# Substitutions at a nanobody interface with a thiol:disulfide interchange protein

## Sequences and site

The target was a thiol:disulfide interchange protein from Pseudomonadota, and the binder was a nanobody of 112 residues. Residues are numbered sequentially along each chain as shown, not by an antibody scheme.

Target sequence: MRKILTSFLMLLFVSPVFAAPKFTQDVNYFALSKAQPTVTGNKIEVRELFWYGCPHCYRMEPLFEKWLSNKPANVEFIRTPAVLRNSWAFDARVYYTFKELNLVDKLHRPFFDSIHKERKRIRNAEQLADFAAEHGIDRQAVLDAFNSFSVDSNTRRARVLSENYETNGVPTVIIGGKYRSSAASAGSYVKLIEIIDFLVKKVASETK

Starting binder sequence: EVQLVESGGGLVQAGGSLRLSCVASGIDIEESVMAWYRQPPGNERDWVATIYEDFILTADSVKGRFTVSRDNAKNTLYLQMNSLEPEDTATYYCWDLENDIWGQGTLVTVSS

The two are predicted to dock like this:
């Protein structure tokens, strides 16, 4: 008597498990209604919109500094002073004065510190020249740059850029001229850094 | 035109409490970086507290005793001062960082 052992083959239906995206479009980040041109050639542009008077922007600075120390080779970082109201225009002009003189690396953090740590408010060109002189910068160079056509033009353009990037608050990041996020929509300062890396990868995958 | 008007100062015994108000016009305090400062007699203005959206920072000298808040519907900034000490005697000012505008101040005197 041969016993025939019928092996029941149990078919396991393995459904593919897709991990949920770490960040969700229209919750954590948003596509701009009109993609903006980039100024960074073949590199993916990471643009920060900031205001020197913003406490959140001040708190973000160490996180951006750390992220920049390990910036991917295919990324270019640009700061843009936001002008959401006329009263922000002076601080935008300060930024472009520093940029014109190649002083952003030297004076950007000290100027934030003057507001948020030292509780001072620089409100005119002479006060800005005094501030810069404390850091070894020639007063007349600051006054000339502050009053230059280039700084004036860039300051006026900052309002148009703020509008074109659909900036509702600061800090805001724009990735590849296509996606925006903020600390609020990303969920924290740390998550805003993480979403930059996520969106850089997303934009890179879309470039073909 | 931005205007800030402080009120609620006065004479109070040590250990007591006061609530200061700053009524703003010409700005929306919900969108503004607002602060409280104080100037003790014969001294410079000292920072007390800052509020912007959900961001609040308070000076170490008053932390746990003073609380900054606002009522957006009334466009009014508040400073709740508890456990007052004679060293808290000062003129208290509100400040709009964005426009660099100060109120006229309100005097607080804490007697021992």
């Amino acid at each position: 008597m041969r016993k025939i052992l019928t092996s029941f083959l149990m078919l396991l239906f393995v459904s593919p498990v897709f991990a949920a995206p770490k960040f969700t479009q229209d919750v954590n980040y948003f596509a701009l209604s009109k993609a903006q041109p980039t100024v960074t050639g073949n590199k993916i542009e990471v643009r920060e919109l900031f205001w020197y008077g913003c406490p959140h922007c001040y708190r973000m600075e160490p996180l951006f500094e750390k992220w920049l120390s390990n910036k991917p080779a295919n990324v270019e970082f640009i700061r843009t002073p936001a002008v959401l109201r006329n009263s922000w225009a002076f601080d935008a002009r300060v930024y472009y004065t520093f940029k014109e003189l190649n002083l952003v690396d030297k004076l950007h953090r000290p100027f934030f510190d003057s507001i948020h740590k030292e509780r001072k408010r620089i409100r005119n060109a002479e006060q800005l020249a005094d501030f810069a002189a404390e850091h070894g910068i020639d007063r007349q160079a600051v006054l000339d740059a502050f009053n230059s056509f280039s700084v004036d033009s860039n300051t006026r353009r900052a309002r148009v850029l703020s509008e074109n990037y659909e900036t509702n608050g600061v800090p805001t990041v724009i990735i590849g001229g296509k996606y925006r996020s903020s600390a609020a929509s990303a969920g924290s300062y740390v998550k805003l850094i993480e979403i930059i890396d996520f969106l850089v990868k997303k934009v890179a995958s879309e470039t073909k | 035109e931005v205007q800030l008007v402080e009120s609620g100062g006065g004479l109070v015994q040590a250990g007591g409490s006061l609530r200061l108000s700053c009524v703003a016009s010409g700005i929306d305090i919900e969108e503004s970086v607002m602060a409280w400062y104080r100037q003790p007699p014969g001294n410079e203005r000292d920072w007390v507290a800052t509020i912007y959206e959900d961001f609040i920072l308070t000076a170490d000298s008053v932390k746990g005793r003073f609380t900054v808040s606002r009522d957006n519907a009334k466009n009014t900034l508040y400073l709740q001062m508890n456990s007052l000490e004679p060293e808290d005697t000062a003129t208290y000012y509100c400040w709009d960082l964005e426009n660099d505008i100060w109120g006229q101040g309100t005097l607080v005197t804490v007697s021992s």

All structures and outcomes below come from a prediction model, not from measurement, and may not reflect real binding.

Proteins of this family typically exchange disulfides through a pair of nearby cysteines, here C54 and C57. The modelled site surrounds that pair. It combines a largely nonpolar surface (W51, P55, W88, I115) with several arginines (R59, R85, R119, R121, R123), and H56, S87 and D91 add polar groups. All three binder loops, CDR1, CDR2 and CDR3, faced this surface in the starting design, the first working design.

## CDR2 and CDR3 across the W51 surface

Trial 1 combined the substitutions Y52R in CDR2 and E98F in CDR3. The pair was predicted to weaken binding greatly, so the working design stayed as it was. Binder Y52 had rested against target P55 and H56, while E98 touched W51, S87 and W88, formed a salt bridge with R85 and hydrogen-bonded to S87. The model gave no reliable pose for the variant. Phenylalanine's side chain cannot hydrogen-bond to S87, which may have contributed, but the two effects cannot be separated.

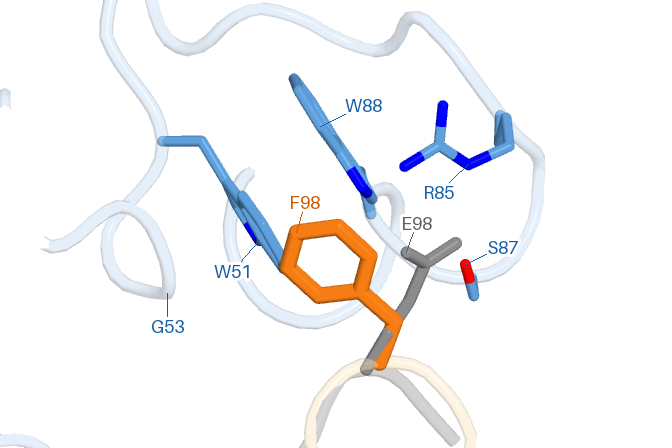
Close-up of E98F laid onto the earlier design's pose, with the old side chain in gray, the new one in orange and target residues W51, G53, R85, S87 and W88 in blue. The close-ups each come from a single predicted structure, whose polar contacts are dashed; the text follows the consensus of the predictions, so the two can differ.

Trial 2 tested L97W in CDR3. This single substitution was far inferior by the score and was not kept. L97 had sat against target W51, G53, I115 and R121, with its backbone hydrogen-bonded to R121. No dependable pose was returned for W97, so its contacts are unknown. Tryptophan is much larger than leucine, and its bulk may not have fitted here.

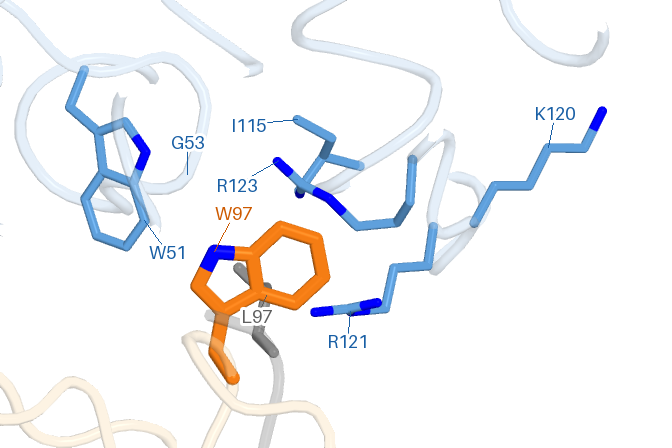
Close-up of L97W with target residues W51, G53, I115, K120, R121 and R123.

Trial 3 paired D54K in CDR2 with D100N in CDR3. Together they were predicted to impair binding severely, and the working design was retained. D54 had only marginal contact with target H56, whereas D100 lay against R121 and R123. The variant's placement was too uncertain to interpret. Both substitutions made the binder less negative beside an arginine-rich surface, a possible cause, though neither can be blamed alone.

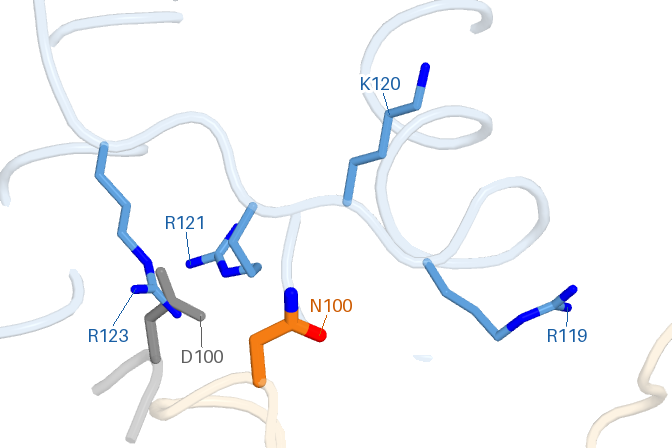
Close-up of D100N with target residues R119, K120, R121 and R123.

Trial 4 joined E31I in CDR1 to L97K in CDR3. The result was a large predicted loss of binding, and neither substitution was carried forward. E31 had paired with target R85 through both a salt bridge and a backbone hydrogen bond, and L97 had its contacts with W51, G53, I115 and R121. Again, no trustworthy pose emerged. Isoleucine removed a negative charge and lysine added a positive one near arginines, which may have been unfavorable; the pair leaves their shares unresolved.

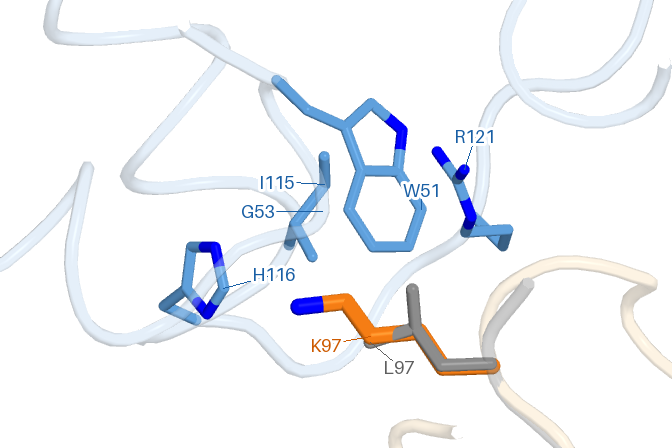
Close-up of L97K laid onto the earlier design's pose, with target residues W51, G53, I115, H116 and R121.

## CDR2 beside R59 and R119

Trial 5 introduced L57E in CDR2. It was predicted to strengthen binding, and E57 entered the working design. L57 had made only slight contact with target R59 and R119; E57 formed salt bridges with both. Exchanging a nonpolar side chain for a negative one between two positive residues probably accounts for the gain.

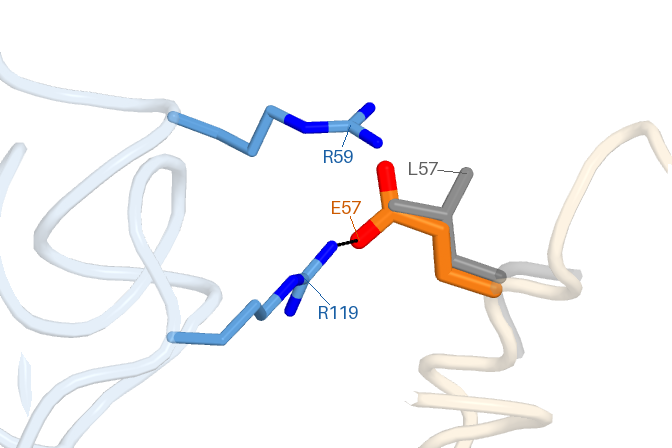
Close-up of L57E with target residues R59 and R119.

Trial 6 combined D54T with E57R, both in CDR2. The variant was far inferior by the score, leaving the working design in place. Beforehand, D54 hydrogen-bonded to target H56 and E57 held its salt bridges with R59 and R119. The new contacts could not be read, for want of a reliable pose. Arginine at 57 would place like charges together, a likely problem, although D54T may also have contributed.

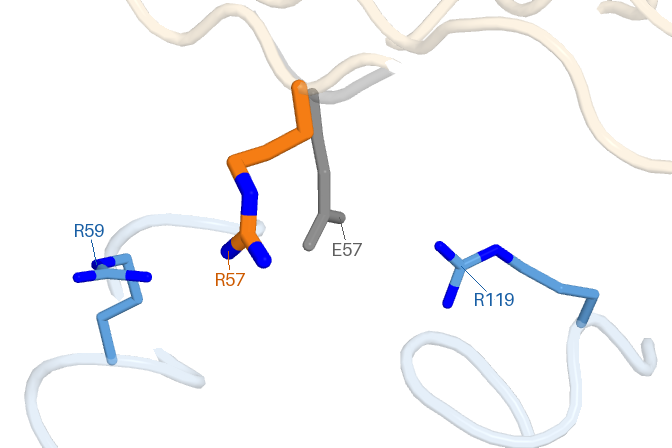
Close-up of E57R with target residues R59 and R119.

## CDR1, CDR2 and CDR3 among the arginines

Trial 7 brought together E31L in CDR1 and L97Y in CDR3. The pair was predicted to improve binding, and both substitutions were carried forward. L31 lost the salt bridge with target R85 but kept the backbone hydrogen bond. Y97 stayed against W51 and G53, reached I115 and R123, and hydrogen-bonded to D91 and R123; its backbone bonded to R123 instead of R121. Binder D100 also gained a salt bridge with R121, while V33 lost contact with P55. Tyrosine's ring and hydroxyl offer both nonpolar and polar contact, a plausible benefit, but the trial does not isolate it from E31L.

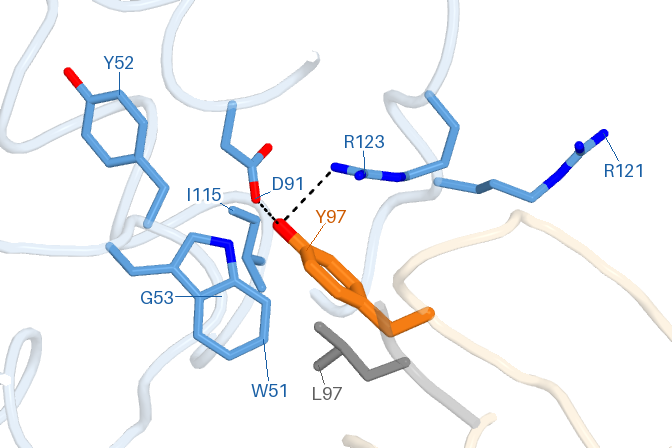
Close-up of L97Y with target residues W51, Y52, G53, D91, I115, R121 and R123.

Trial 8 returned to CDR2 with E57R alone. Binding was predicted to weaken greatly, and E57 remained. The salt bridge between E57 and target R119 gave way to a positive side chain close to both R59 and R119. Y97 and E98 gained backbone hydrogen bonds to R121, yet the score still fell. Repulsion between like charges is the simplest inference, and here no second substitution confuses it.

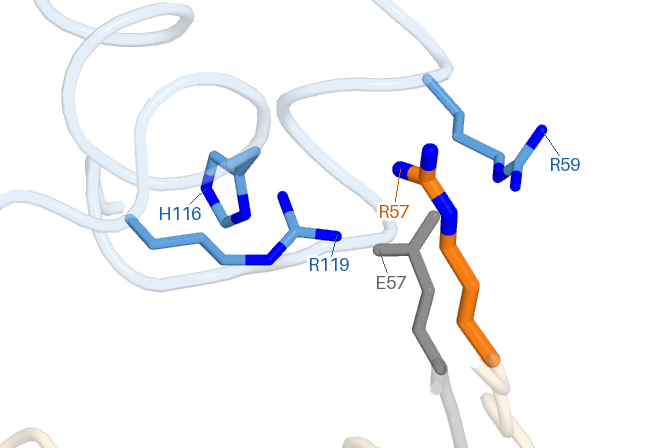
Close-up of E57R with target residues R59, H116 and R119.

Trial 9 examined L31Y in CDR1. It left the predicted binding essentially unchanged, and L31 was retained. Either residue's backbone hydrogen-bonded to target R85, a contact that does not depend on the side chain. E98 lost its packing against S87, with no clear effect on the score.

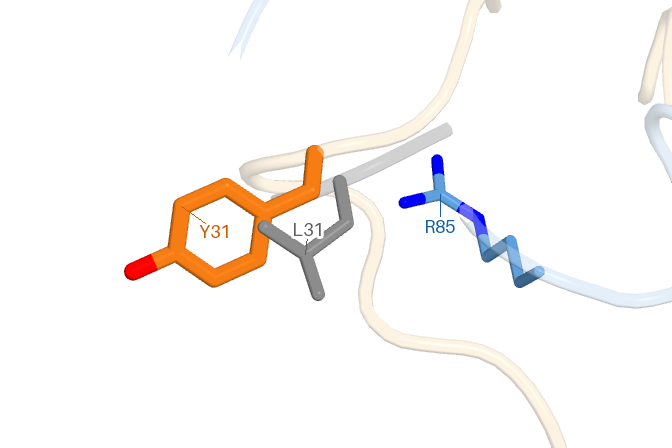
Close-up of L31Y with target residue R85.

## CDR2 against H56 and R59

Trial 10 made the substitution D54S. By the score the variant was level with the working design, which kept D54. The aspartate's hydrogen bond to target H56 disappeared, and S54 made no lasting contact with the target. That bond therefore appears to add little to the prediction.

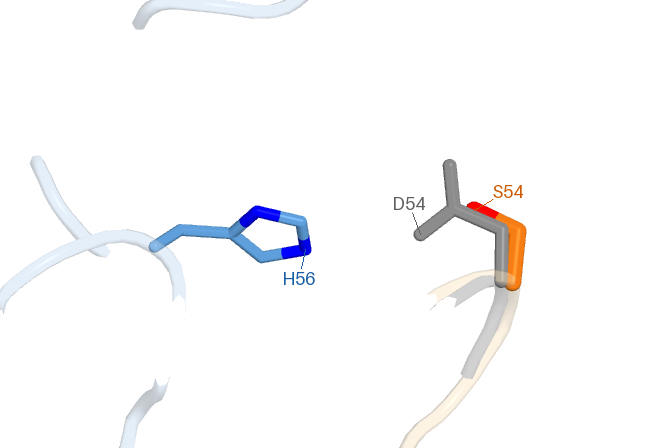
Close-up of D54S with target residue H56.

Trial 11 replaced the neighboring phenylalanine through F55L. Binding was predicted to weaken, and F55 stayed. F55 had packed against target P55 and R59; L55 touched both and H56 as well. E53 gained a hydrogen bond to H56, and E57 a salt bridge with R59. The contacts thus do not explain the decline, though the loss of an aromatic ring may matter.

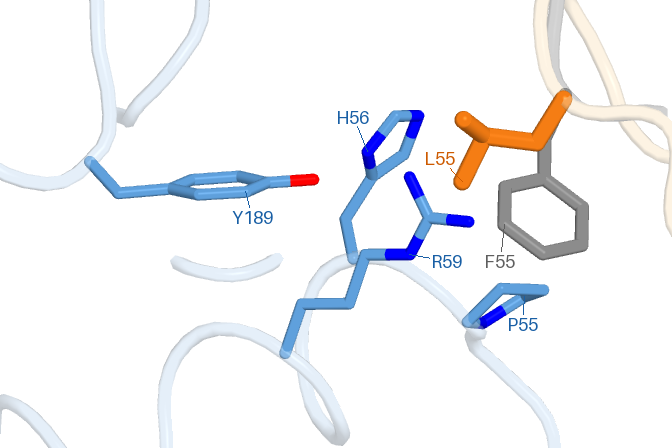
Close-up of F55L with target residues P55, H56, R59 and Y189.

## CDR3 near S87 and CDR1 near G53

Trial 12 tested E98N in CDR3. The substitution was superior by the score and joined the working design. E98 had made a salt bridge with target R85, hydrogen bonds to S87 and W88, and contacts with W51, S87 and W88. N98 kept only its contacts with W51 and S87 and the hydrogen bond to S87. L31 packed on R85 but lost its backbone bond there, and D100 moved off R121. Fewer contacts accompanied a better score, so the listed interactions do not account for the gain.

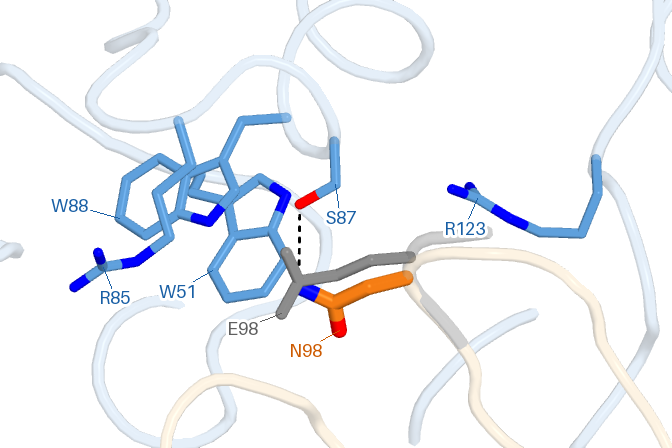
Close-up of E98N with target residues W51, R85, S87, W88 and R123.

Trial 13 coupled V33Q in CDR1 with N99E in CDR3. Together they were predicted to strengthen binding, and both were adopted. V33 had packed on target W51; the side chain of Q33 instead hydrogen-bonded to the backbone of G53. Position 99 made only faint contact with S87 before and after. Elsewhere, D28 gained a salt bridge with R85, and L31 packed on L84 and formed a backbone hydrogen bond to W88, while Y37, W95 and Y97 each lost a contact. Glutamine's polar side chain may have helped, but N99E was not tested separately.

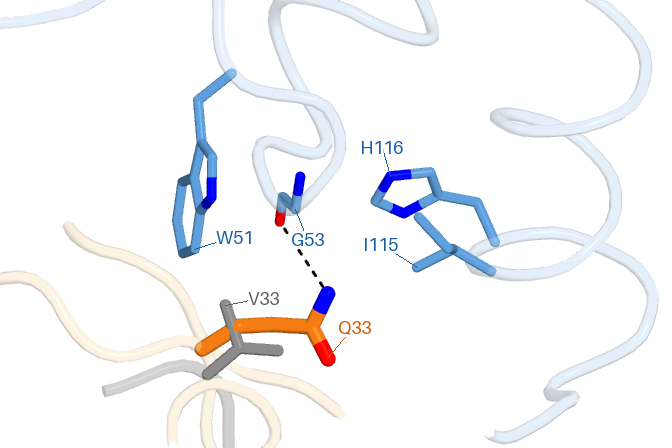
Close-up of V33Q with target residues W51, G53, I115 and H116.

## Charged and packing contacts of the three loops

Trial 14 combined D28R in CDR1 with E57Y in CDR2. The pair was predicted to impair binding severely, and neither was kept. D28 had bridged to target R85, and E57 to R59 and R119. The variant had no dependable pose. Both substitutions removed a negative charge that faced arginine, a probable but undivided cause.

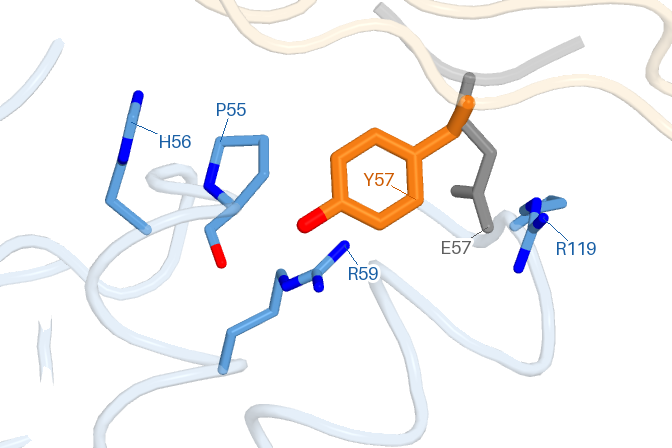
Close-up of E57Y with target residues P55, H56, R59 and R119.

Trial 15 joined D28T in CDR1 to F55G in CDR2. It was far inferior by the score, and the working design stood. D28 lost its salt bridge with target R85, and F55 its packing on P55, H56 and R59; neither replacement made a steady contact. L31 also let go of L84 and W88. Losing a charge and a large ring together plausibly explains the drop, without showing which counted more.

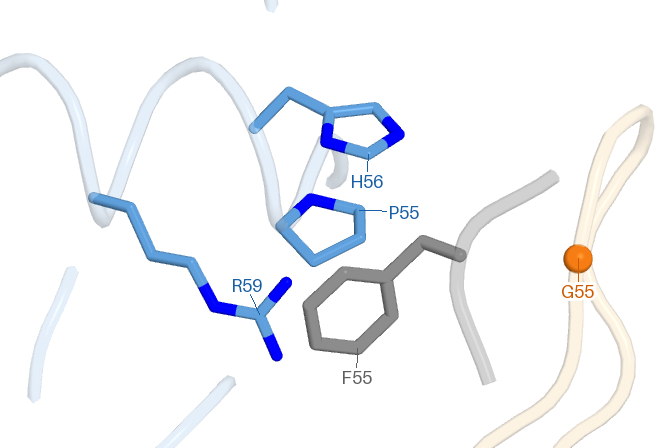
Close-up of F55G with target residues P55, H56 and R59.

Trial 16 placed N98I in CDR3. Binding was predicted to weaken, so N98 was retained. I98 still packed on target W51 and S87 and gained a backbone hydrogen bond to R123, but the side-chain bond to S87 was gone. L31 also lost its contacts with L84 and W88. Isoleucine's nonpolar side chain cannot replace the bond to S87, a likely part of the loss.

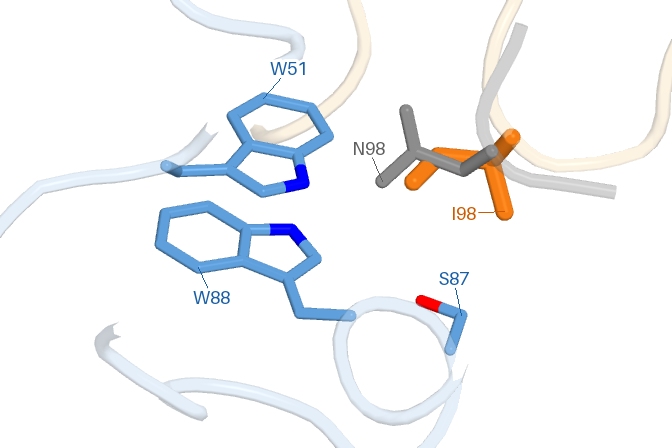
Close-up of N98I with target residues W51, S87 and W88.

## The final interface

The best design overall was the working design adopted in trial 13. It carried E31L, V33Q, L57E, L97Y, E98N and N99E, and was predicted to bind far more strongly than the starting design, with a confidently modelled interface.

Final binder sequence: EVQLVESGGGLVQAGGSLRLSCVASGIDIELSQMAWYRQPPGNERDWVATIYEDFIETADSVKGRFTVSRDNAKNTLYLQMNSLEPEDTATYYCWDYNEDIWGQGTLVTVSS

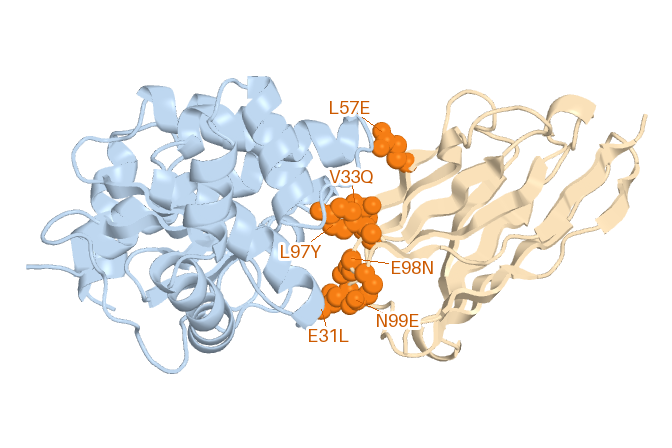
The whole final complex, with the target in pale blue, the binder in pale orange and the side chains that differ from the start as orange spheres.

## What the target asks of a binder

The predictions favor negative charge opposite the target's arginines, above all at binder position 57, where glutamate faces R59 and R119 and arginine was strongly disfavored. Aspartate at 28, facing R85, looks useful too, but both of its replacements were tested alongside other changes. Such charge is not needed everywhere: E31L was accepted alongside L97Y, and E98N scored better despite losing a salt bridge.

Around W51, the predictions favor tyrosine at 97, with the caveat that it arrived with E31L; tryptophan there was strongly disfavored. Position 98 suits a polar side chain that hydrogen-bonds to S87, with asparagine ahead of both glutamate and isoleucine. An aromatic ring at 55, against P55, H56 and R59, was preferred to leucine. Glutamine at 33 is promising but unproven apart from N99E.

Position 54 tolerated serine, and position 31 accepted leucine or tyrosine equally. Binder W47 and W95 pack on R119 and R121 but were never varied, so their importance remains open. The clearest thing to avoid is positive charge beside R59 and R119.